Our target is a cupin domain-containing protein from Flavobacteriaceae: MNKNSITDIPIKGLNVTKIFTTDSTETLLISLEKGETFPTHTSPKTTLLVVLEGKIDFHIENKIVTLAKHQCYSFEKNIEHYVTAHKNSRFLIIR

Our starting binder is a nanobody, numbered sequentially along its chain: DVQLQASGGGSVQAGGSLRLSCVASQNLSDDAVAGWYRQVPGSQRERVALIWEDIIFYAGSVEGRFTISRDNAKNSIYLQMNNLKPEDSAVYYCRANDGGDYWGQGTQVTVSS

The two are predicted to dock like this:
């Protein structure tokens, strides 16, 4: 496991980085530029999303959950979702 | 440590095509994050394409013209570049993130008018 700085990854387009991985869990850092979309997908596990900076809309099951810096949202495995960014945003996916 | 070797760059006329290849020294997991980036001198490195699980994402400037793919049996990541434009000229770098973050050495693409 290497030391990483979350802010070393610029917020341009969509970037996905696995920053921590074990046999049972992983943490992804997502950088999403204002106006970009993290396309529709599912998670194989119940997942916690944590917004580190910016503001996003989390689209799931025909609803929109707006999340800003330091807000968290959890969701069940195997449910389709996608994310749009109101501003340049960074968030964690913990699963 | 995984080492990535990029190749396939070269010089082409505008409208032409190139196929970039990136070979990893070790097997990558099926869910590794892979991508291609490019850099023009004096500018920041720009993400061109990303592939992760069933998600593929392209920069708007290349969408419809470039196709990223991977062949896990060959530990390889590809970028098919069609309808090339002079503004696509850059050094292209492949990336793989699979517990660590690994970058290829770059391959030059030059597109002339």
């Amino acid at each position: 496991m290497n030391k990483n700085s979350i802010t070393d990854i610029p917020i341009k387009g969509l970037n996905v980085t696995k920053i921590f991985t074990t046999d049972s869990t992983e943490t992804l850092l997502i950088s999403l530029e204002k106006g970009e979309t993290f396309p529709t997908h599912t998670s194989p596990k119940t997942t916690l999303l944590v917004v580190l900076e910016g503001k996003i809309d989390f689209h799931i099951e025909n609803k929109i959950v707006t999340l800003a810096k330091h807000q968290c949202y959890s969701f069940e495995k195997n449910i389709e979702h996608y994310v749009t960014a109101h501003k340049n945003s960074r968030f964690l996916i913990i699963r | 440590d995984v080492q990535l070797q990029a190749s396939g760059g070269g010089s082409v006329q505008a409208g032409g095509s190139l196929r970039l290849s990136c070979v990893a020294s070790q097997n990558l997991s099926d869910d590794a994050v892979a991508g291609w980036y490019r850099q023009v001198p004096g500018s920041q490195r720009e993400r061109v394409a990303l592939i992760w699980e069933d998600i593929i994402f392209y920069a708007g400037s290349v969408e419809g013209r470039f196709t990223i793919s991977r062949d896990n049996a060959k530990n390889s990541i590809y970028l098919q570049m069609n309808n090339l434009k002079p503004e696509d000229s850059a050094v292209y770098y492949c990336r793989a993130n699979d517990g660590g973050d690994y970058w290829g050495q770059g391959t030059q693409v030059t597109v002339s008018s």

The structures and binding outcomes we discuss are all computational predictions, and none has been measured.

We begin in the binder's CDR2 with W52M, which likely makes it a looser binder than the starting sequence. Trp52 rests against the target's Val16, Leu28, Phe38 and Arg95, whereas the methionine variant has no reliable bound structure. A thin, flexible chain presumably cannot cover this largely hydrophobic patch as the broad ring does, and we keep the tryptophan.

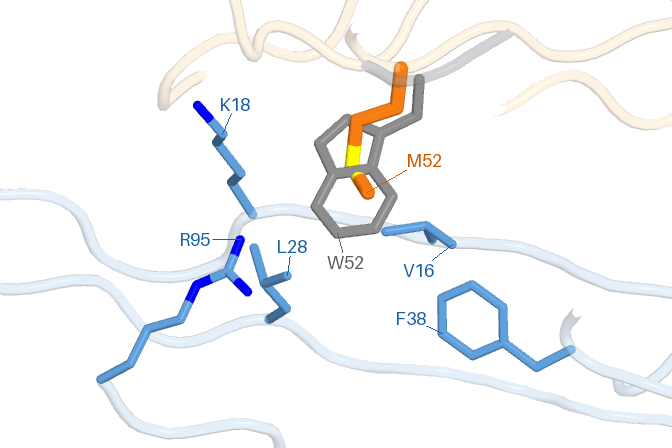
W52M is shown near target Val16, Leu28, Phe38 and Arg95, with the old side chain gray, the new one orange and target residues blue. These views use one predicted model apiece and draw its polar contacts as dashes; the text counts only contacts that most of the models share.

With F57W, also in CDR2, predicted binding improves greatly. Phenylanine touches the target's Gly13, Leu14 and Pro39. Tryptophan keeps the first two and adds a hydrogen bond to target Glu36, while the binder's framework Arg47 gains bonds to target Asn15 and the Lys12 backbone. The site seems to reward a ring that can also donate a hydrogen bond. This variant becomes the parent sequence, the one we build on.

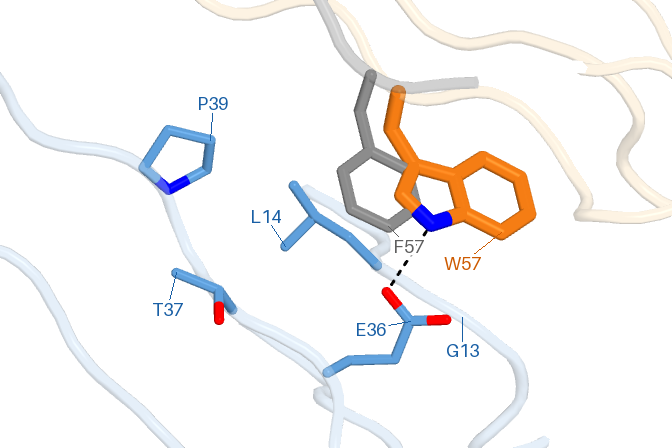
F57W is shown beside target Gly13, Leu14, Glu36 and Pro39.

Modeling suggests that, upon L50V in CDR2 and D101N in CDR3, the binder loses much of its affinity. Leu50 lies against target Asn15, but the shorter valine only grazes target Leu14, and binder Arg47 loses its bond to that leucine's backbone. Position 101 makes no lasting contact either way, so lost packing is the likelier cause, though we cannot separate the mutations. Neither is kept.

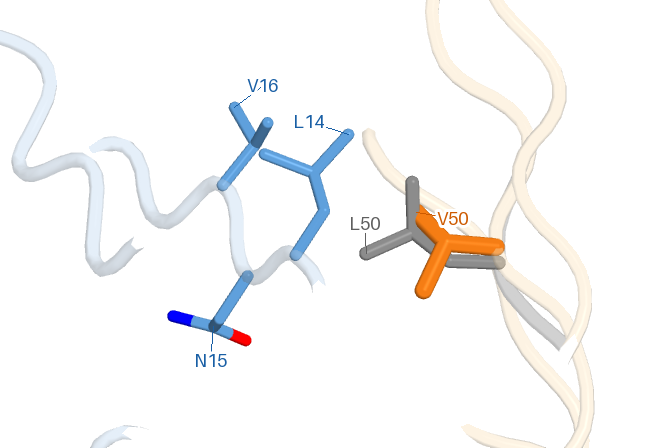
L50V is shown with target Leu14, Asn15 and Val16.

The W52Q and W57M variant, built from the same parent sequence, is predicted to be a far weaker binder. It removes both the ring on the target's Val16 and Phe38 patch and the ring bonded to target Glu36. No dependable complex emerges, plausibly because so much aromatic surface goes at once, and the parent sequence stands.

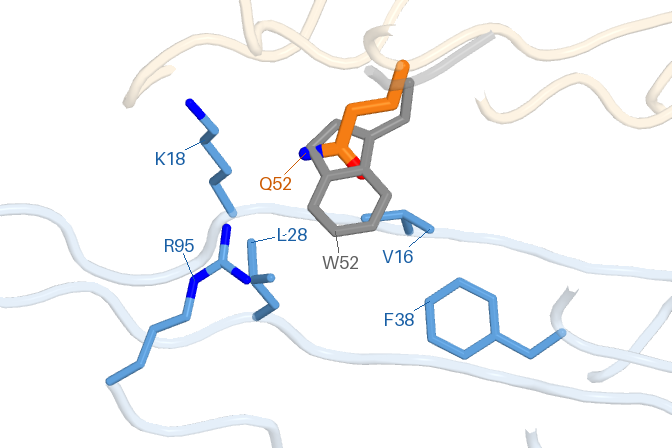
W52Q is laid onto the earlier design's pose, near target Val16, Leu28, Phe38 and Arg95.

Together, I55T, N97H and G99Y likely make a much looser binder. In the parent sequence, Ile55 of CDR2 meets target Phe38, Pro39 and His41. In CDR3, Asn97 bonds to the backbone of target Lys18, a residue Gly99 just brushes. The variant cannot be placed with confidence, so we set it aside without knowing which mutation is responsible.

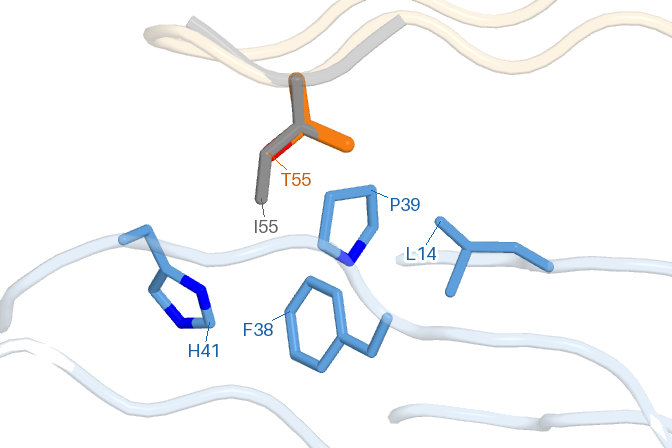
I55T is laid onto the earlier design's pose, beside target Phe38, Pro39 and His41.

With S29Y and D31R in CDR1, plus W57H, computed binding weakens. Histidine preserves the contacts of Trp57, and Tyr29 finds no steady partner. Arg31 keeps a backbone hydrogen bond to target Lys18 but gives up the aspartate's salt bridge, putting a positive charge near another. That may explain the decline, although binder Arg47, Leu50 and Arg95 each lose a contact too. We keep the parent sequence.

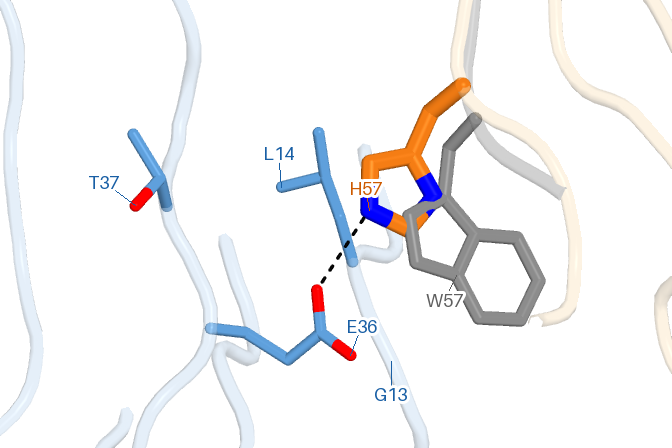
W57H is shown with target Gly13, Leu14 and Glu36.

Upon D54Q and G99A, modeling suggests, the binder gains affinity. Asp54 in CDR2 has no stable contact, whereas the longer, neutral glutamine reaches target His41 and hydrogen bonds to both the backbone and side chain of target Thr42. Ala99 merely skims target Met1. The contacts point to the glutamine, though it is not tested alone, and both mutations enter the parent sequence.

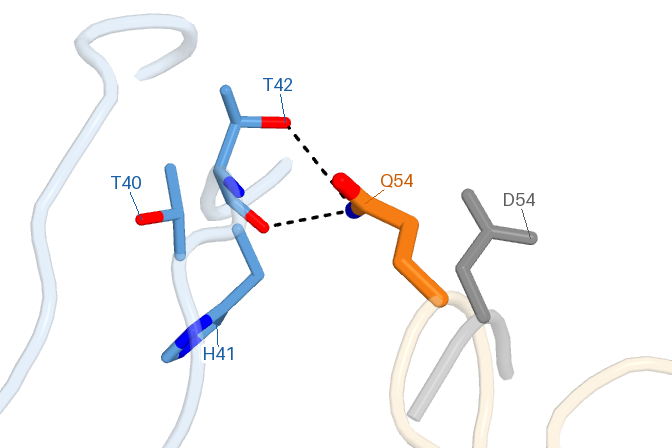
D54Q is shown beside target Thr40, His41 and Thr42.

Built from this new parent sequence, the D31I and L50M variant is expected to be much the weaker binder. Ile31 touches target Lys18 but cannot pair with its charge, and binder Asp98 forms a salt bridge there instead. Met50 adds contact with target Leu14, yet binder Gln54 and Arg95 lose hydrogen bonds to target Thr42 and Thr17, respectively. Extra local packing may come at the expense of the wider fit, and we drop both mutations.

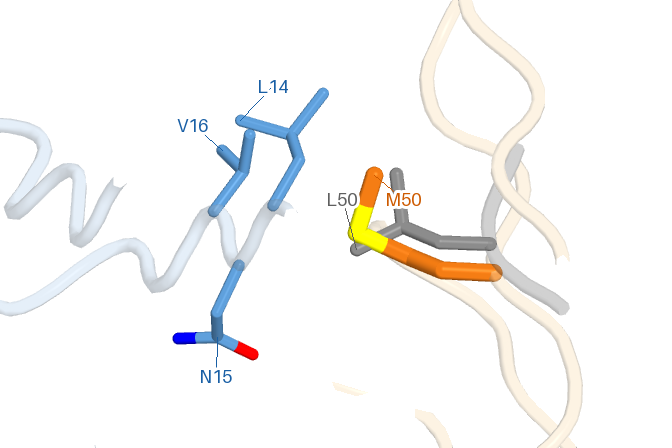
L50M is shown with target Leu14, Asn15 and Val16.

Combining D31H, W52Y and R95F likely loosens binding. His31 loses the salt bridge to target Lys18. Tyr52 hydrogen bonds to the target's Arg95 but leaves its Phe38. The binder's own Arg95, in CDR3, bonds to target Thr17, while phenylanine there finds nothing to hold. New CDR3 contacts with target Lys18 apparently do not cover these losses, so the parent sequence stays.

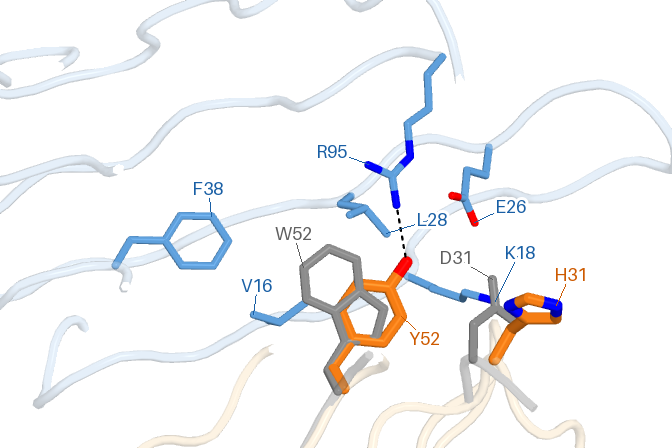
W52Y and D31H are shown among target Val16, Lys18, Glu26, Leu28, Phe38 and Arg95.

With I55E, I56P and W57N, three neighbors in CDR2, modeled binding weakens sharply. Glu55 abandons target Phe38, Pro39 and His41, as we might expect of a charge offered a mostly nonpolar surface. Asn57 retains only target Leu14 and loses the bond to Glu36. Position 56 has no steady contact before or after, though proline could strain the backbone. None is carried forward.

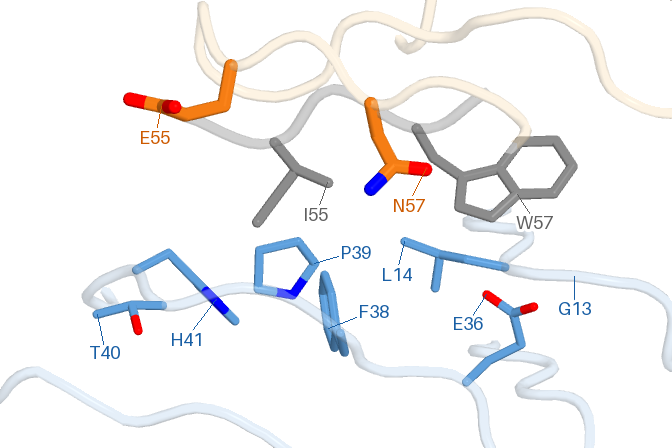
W57N and I55E are shown near target Leu14, Glu36, Phe38, Pro39 and His41.

Modeling suggests that V33E alone, in CDR1, costs the binder a great deal of affinity. Both side chains touch target Val16, but glutamate brings a charge against that hydrophobic residue, probably at a price in lost hydration. Some contacts appear elsewhere, while binder Asp31 and Arg47 lose hydrogen bonds to target Lys18 and Lys12, respectively. We keep the valine.

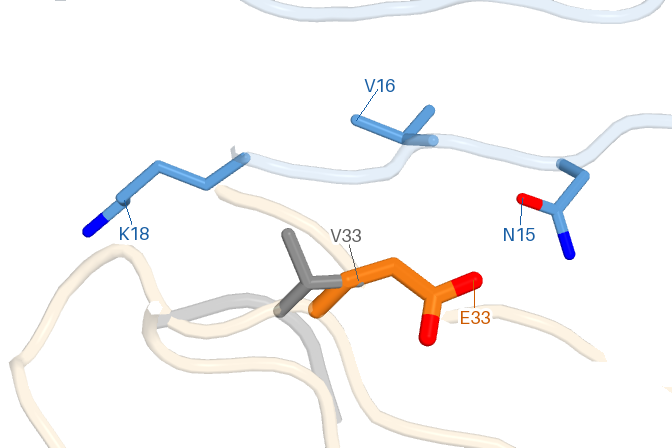
V33E is shown with target Asn15, Val16 and Lys18.

Now W52Q is built from the parent sequence on its own, and it is predicted to be the weaker binder. Where tryptophan covers target Val16, Leu28 and Phe38, glutamine scarcely reaches Val16 and Lys18. Binder Glu53 also loses its salt bridge to target Arg95. A polar amide seems a poor substitute for the ring, so Trp52 remains.

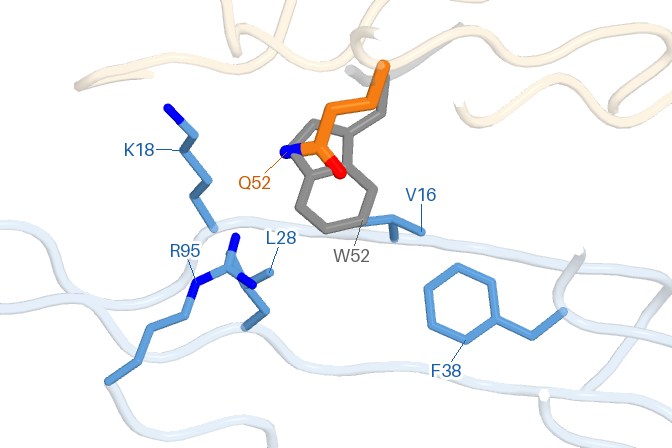
W52Q is shown near target Val16, Lys18, Leu28, Phe38 and Arg95.

The pair V33L and L50Y likely makes a far looser binder. Both original residues sit against target Val16, and both replacements are larger. Crowding is a reasonable guess, but there is no trustworthy bound structure to check it against. The parent sequence is unchanged.

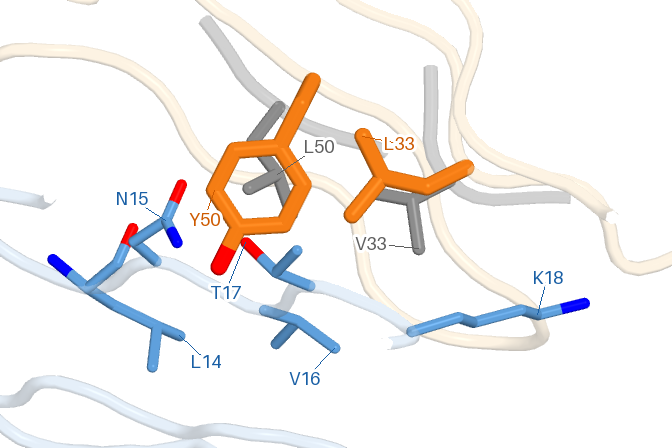
L50Y and V33L are shown along the target stretch from Leu14 to Lys18.

With D31Y, I55T and R95G, predicted binding falls steeply. These mutations remove the charge paired with target Lys18, put a hydroxyl near target Phe38 and Pro39, and delete the side chain bonded to target Thr17. Any of them could matter, and the variant's placement is too uncertain to tell us which. We keep none.

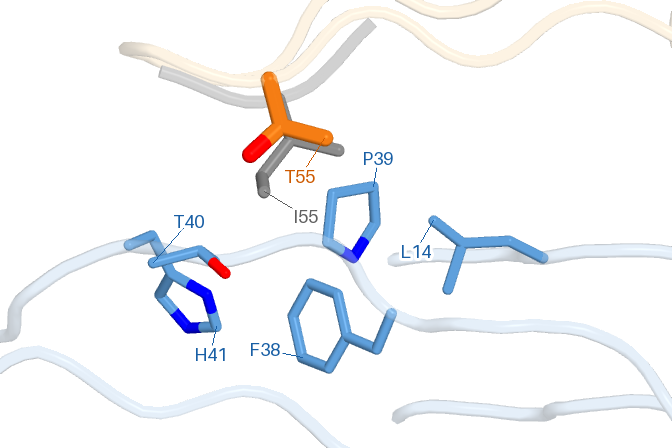
I55T is laid onto the earlier design's pose, near target Phe38, Pro39 and His41.

Modeling suggests that, upon S29G, I55V and G100I, the binder gains affinity. Valine preserves isoleucine's packing with target Phe38, Pro39 and His41, while Gly29 and Ile100 make no lasting contact. The additions come at unchanged CDR3 residues: Arg95 bonds to the backbone of target Val16, Asp98 forms a salt bridge with target Lys18, and Ala99 pairs backbone to backbone with that lysine. The loop may settle better, though we cannot credit any one mutation. All three join the parent sequence.

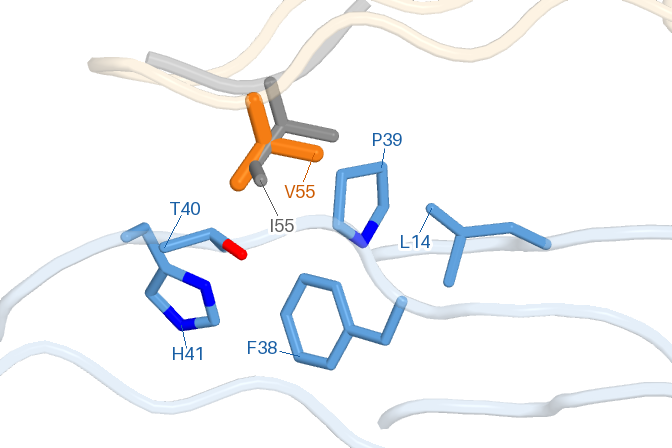
I55V is shown beside target Phe38, Pro39 and His41.

The E53G, R95L and D98Y variant, built from that sequence, is computed to be a far weaker binder. It strips out Glu53's salt bridge to target Arg95, Asp98's bridge to target Lys18, and the binder arginine that bonds to target Asn15, Val16 and Thr17. No convincing complex results, which suggests these polar links matter collectively, and we retain them.

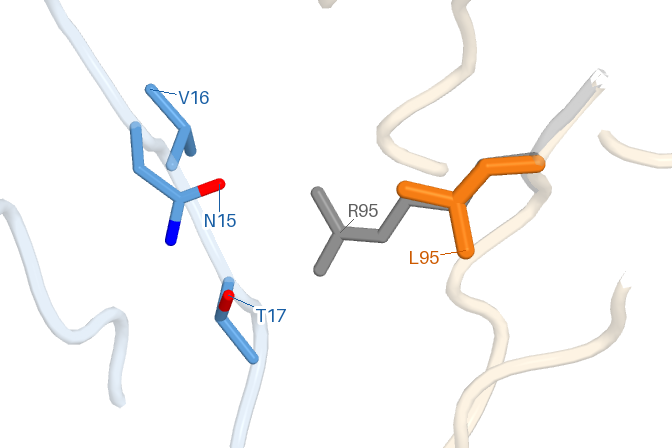
The binder's R95L is laid onto the earlier design's pose, beside target Asn15, Val16 and Thr17.

W52N likely makes the binder much looser than the parent sequence. Trp52 now touches target Val16, Leu28, Phe38, His41 and Arg95, and with asparagine the binder has no well-defined placement. A short polar side chain presumably leaves that patch uncovered, so tryptophan stays.

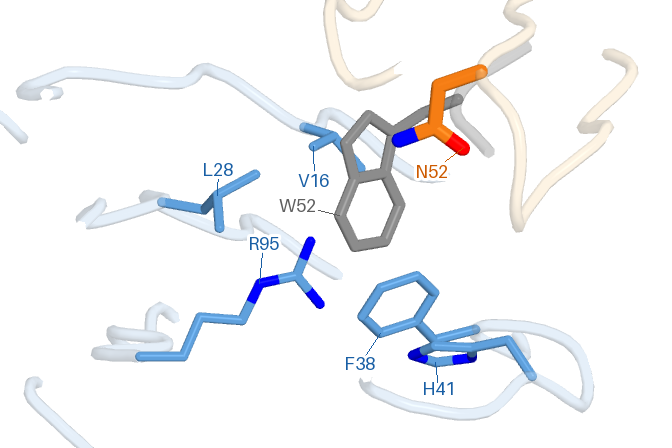
W52N is laid onto the earlier design's pose, among target Val16, Leu28, Phe38, His41 and Arg95.

With D31F, Q54D and A99G, binding is expected to weaken. Asp54 still touches target His41 but loses the hydrogen bonds to Thr42. Target Lys18 loses its salt bridges to binder positions 31 and 98, along with its backbone pairing to position 99. Losses at both sites probably contribute, and the parent sequence stands.

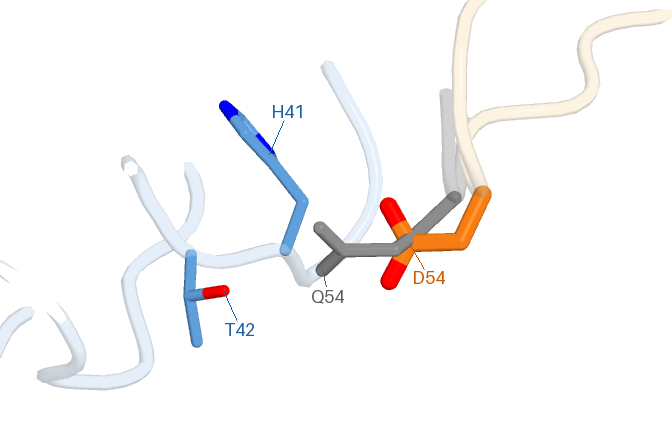
Q54D is shown with target His41 and Thr42.

The best design overall therefore carries S29G, D54Q, I55V, F57W, G99A and G100I. It is predicted to bind far better than the start, with a confidently modeled interface, and its sequence is: DVQLQASGGGSVQAGGSLRLSCVASQNLGDDAVAGWYRQVPGSQRERVALIWEQVIWYAGSVEGRFTISRDNAKNSIYLQMNNLKPEDSAVYYCRANDAIDYWGQGTQVTVSS

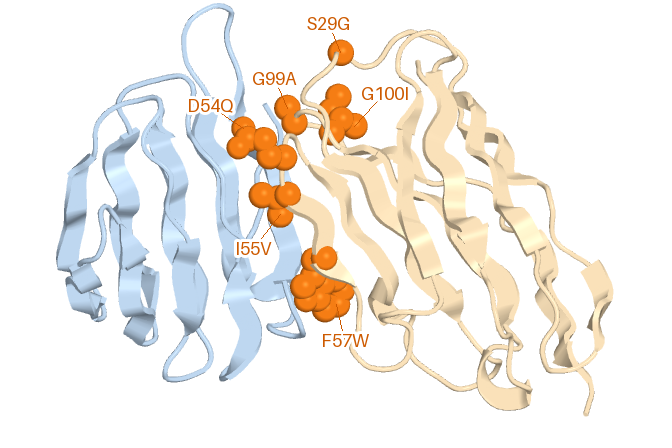
The whole final complex is shown with the target pale blue, the binder pale orange and the side chains that differ from the start as orange spheres.

So what does this target want? The predictions most clearly favor two tryptophans in the binder's CDR2: Trp52 across the target's Val16, Leu28 and Phe38, and Trp57 against its Gly13 and Leu14, with a hydrogen bond to its Glu36. Around them, they favor modest hydrophobic side chains, namely Val33, Leu50, and valine or isoleucine at 55.

They also favor polar partners, though that evidence comes from contacts and combined mutations. Binder Gln54 reaches target Thr42, binder Asp31 and Asp98 pair with target Lys18, and binder Glu53 pairs with target Arg95. The binder's Arg47, Arg95, Asn97 and Ala99 backbone supply hydrogen bonds along the target from Lys12 to Lys18. What the predictions disfavor is shrinking the ring at 52, putting a negative charge at 33 and, less certainly, resizing Leu50, making 55 polar, or giving up the binder's Asp31 or Arg95.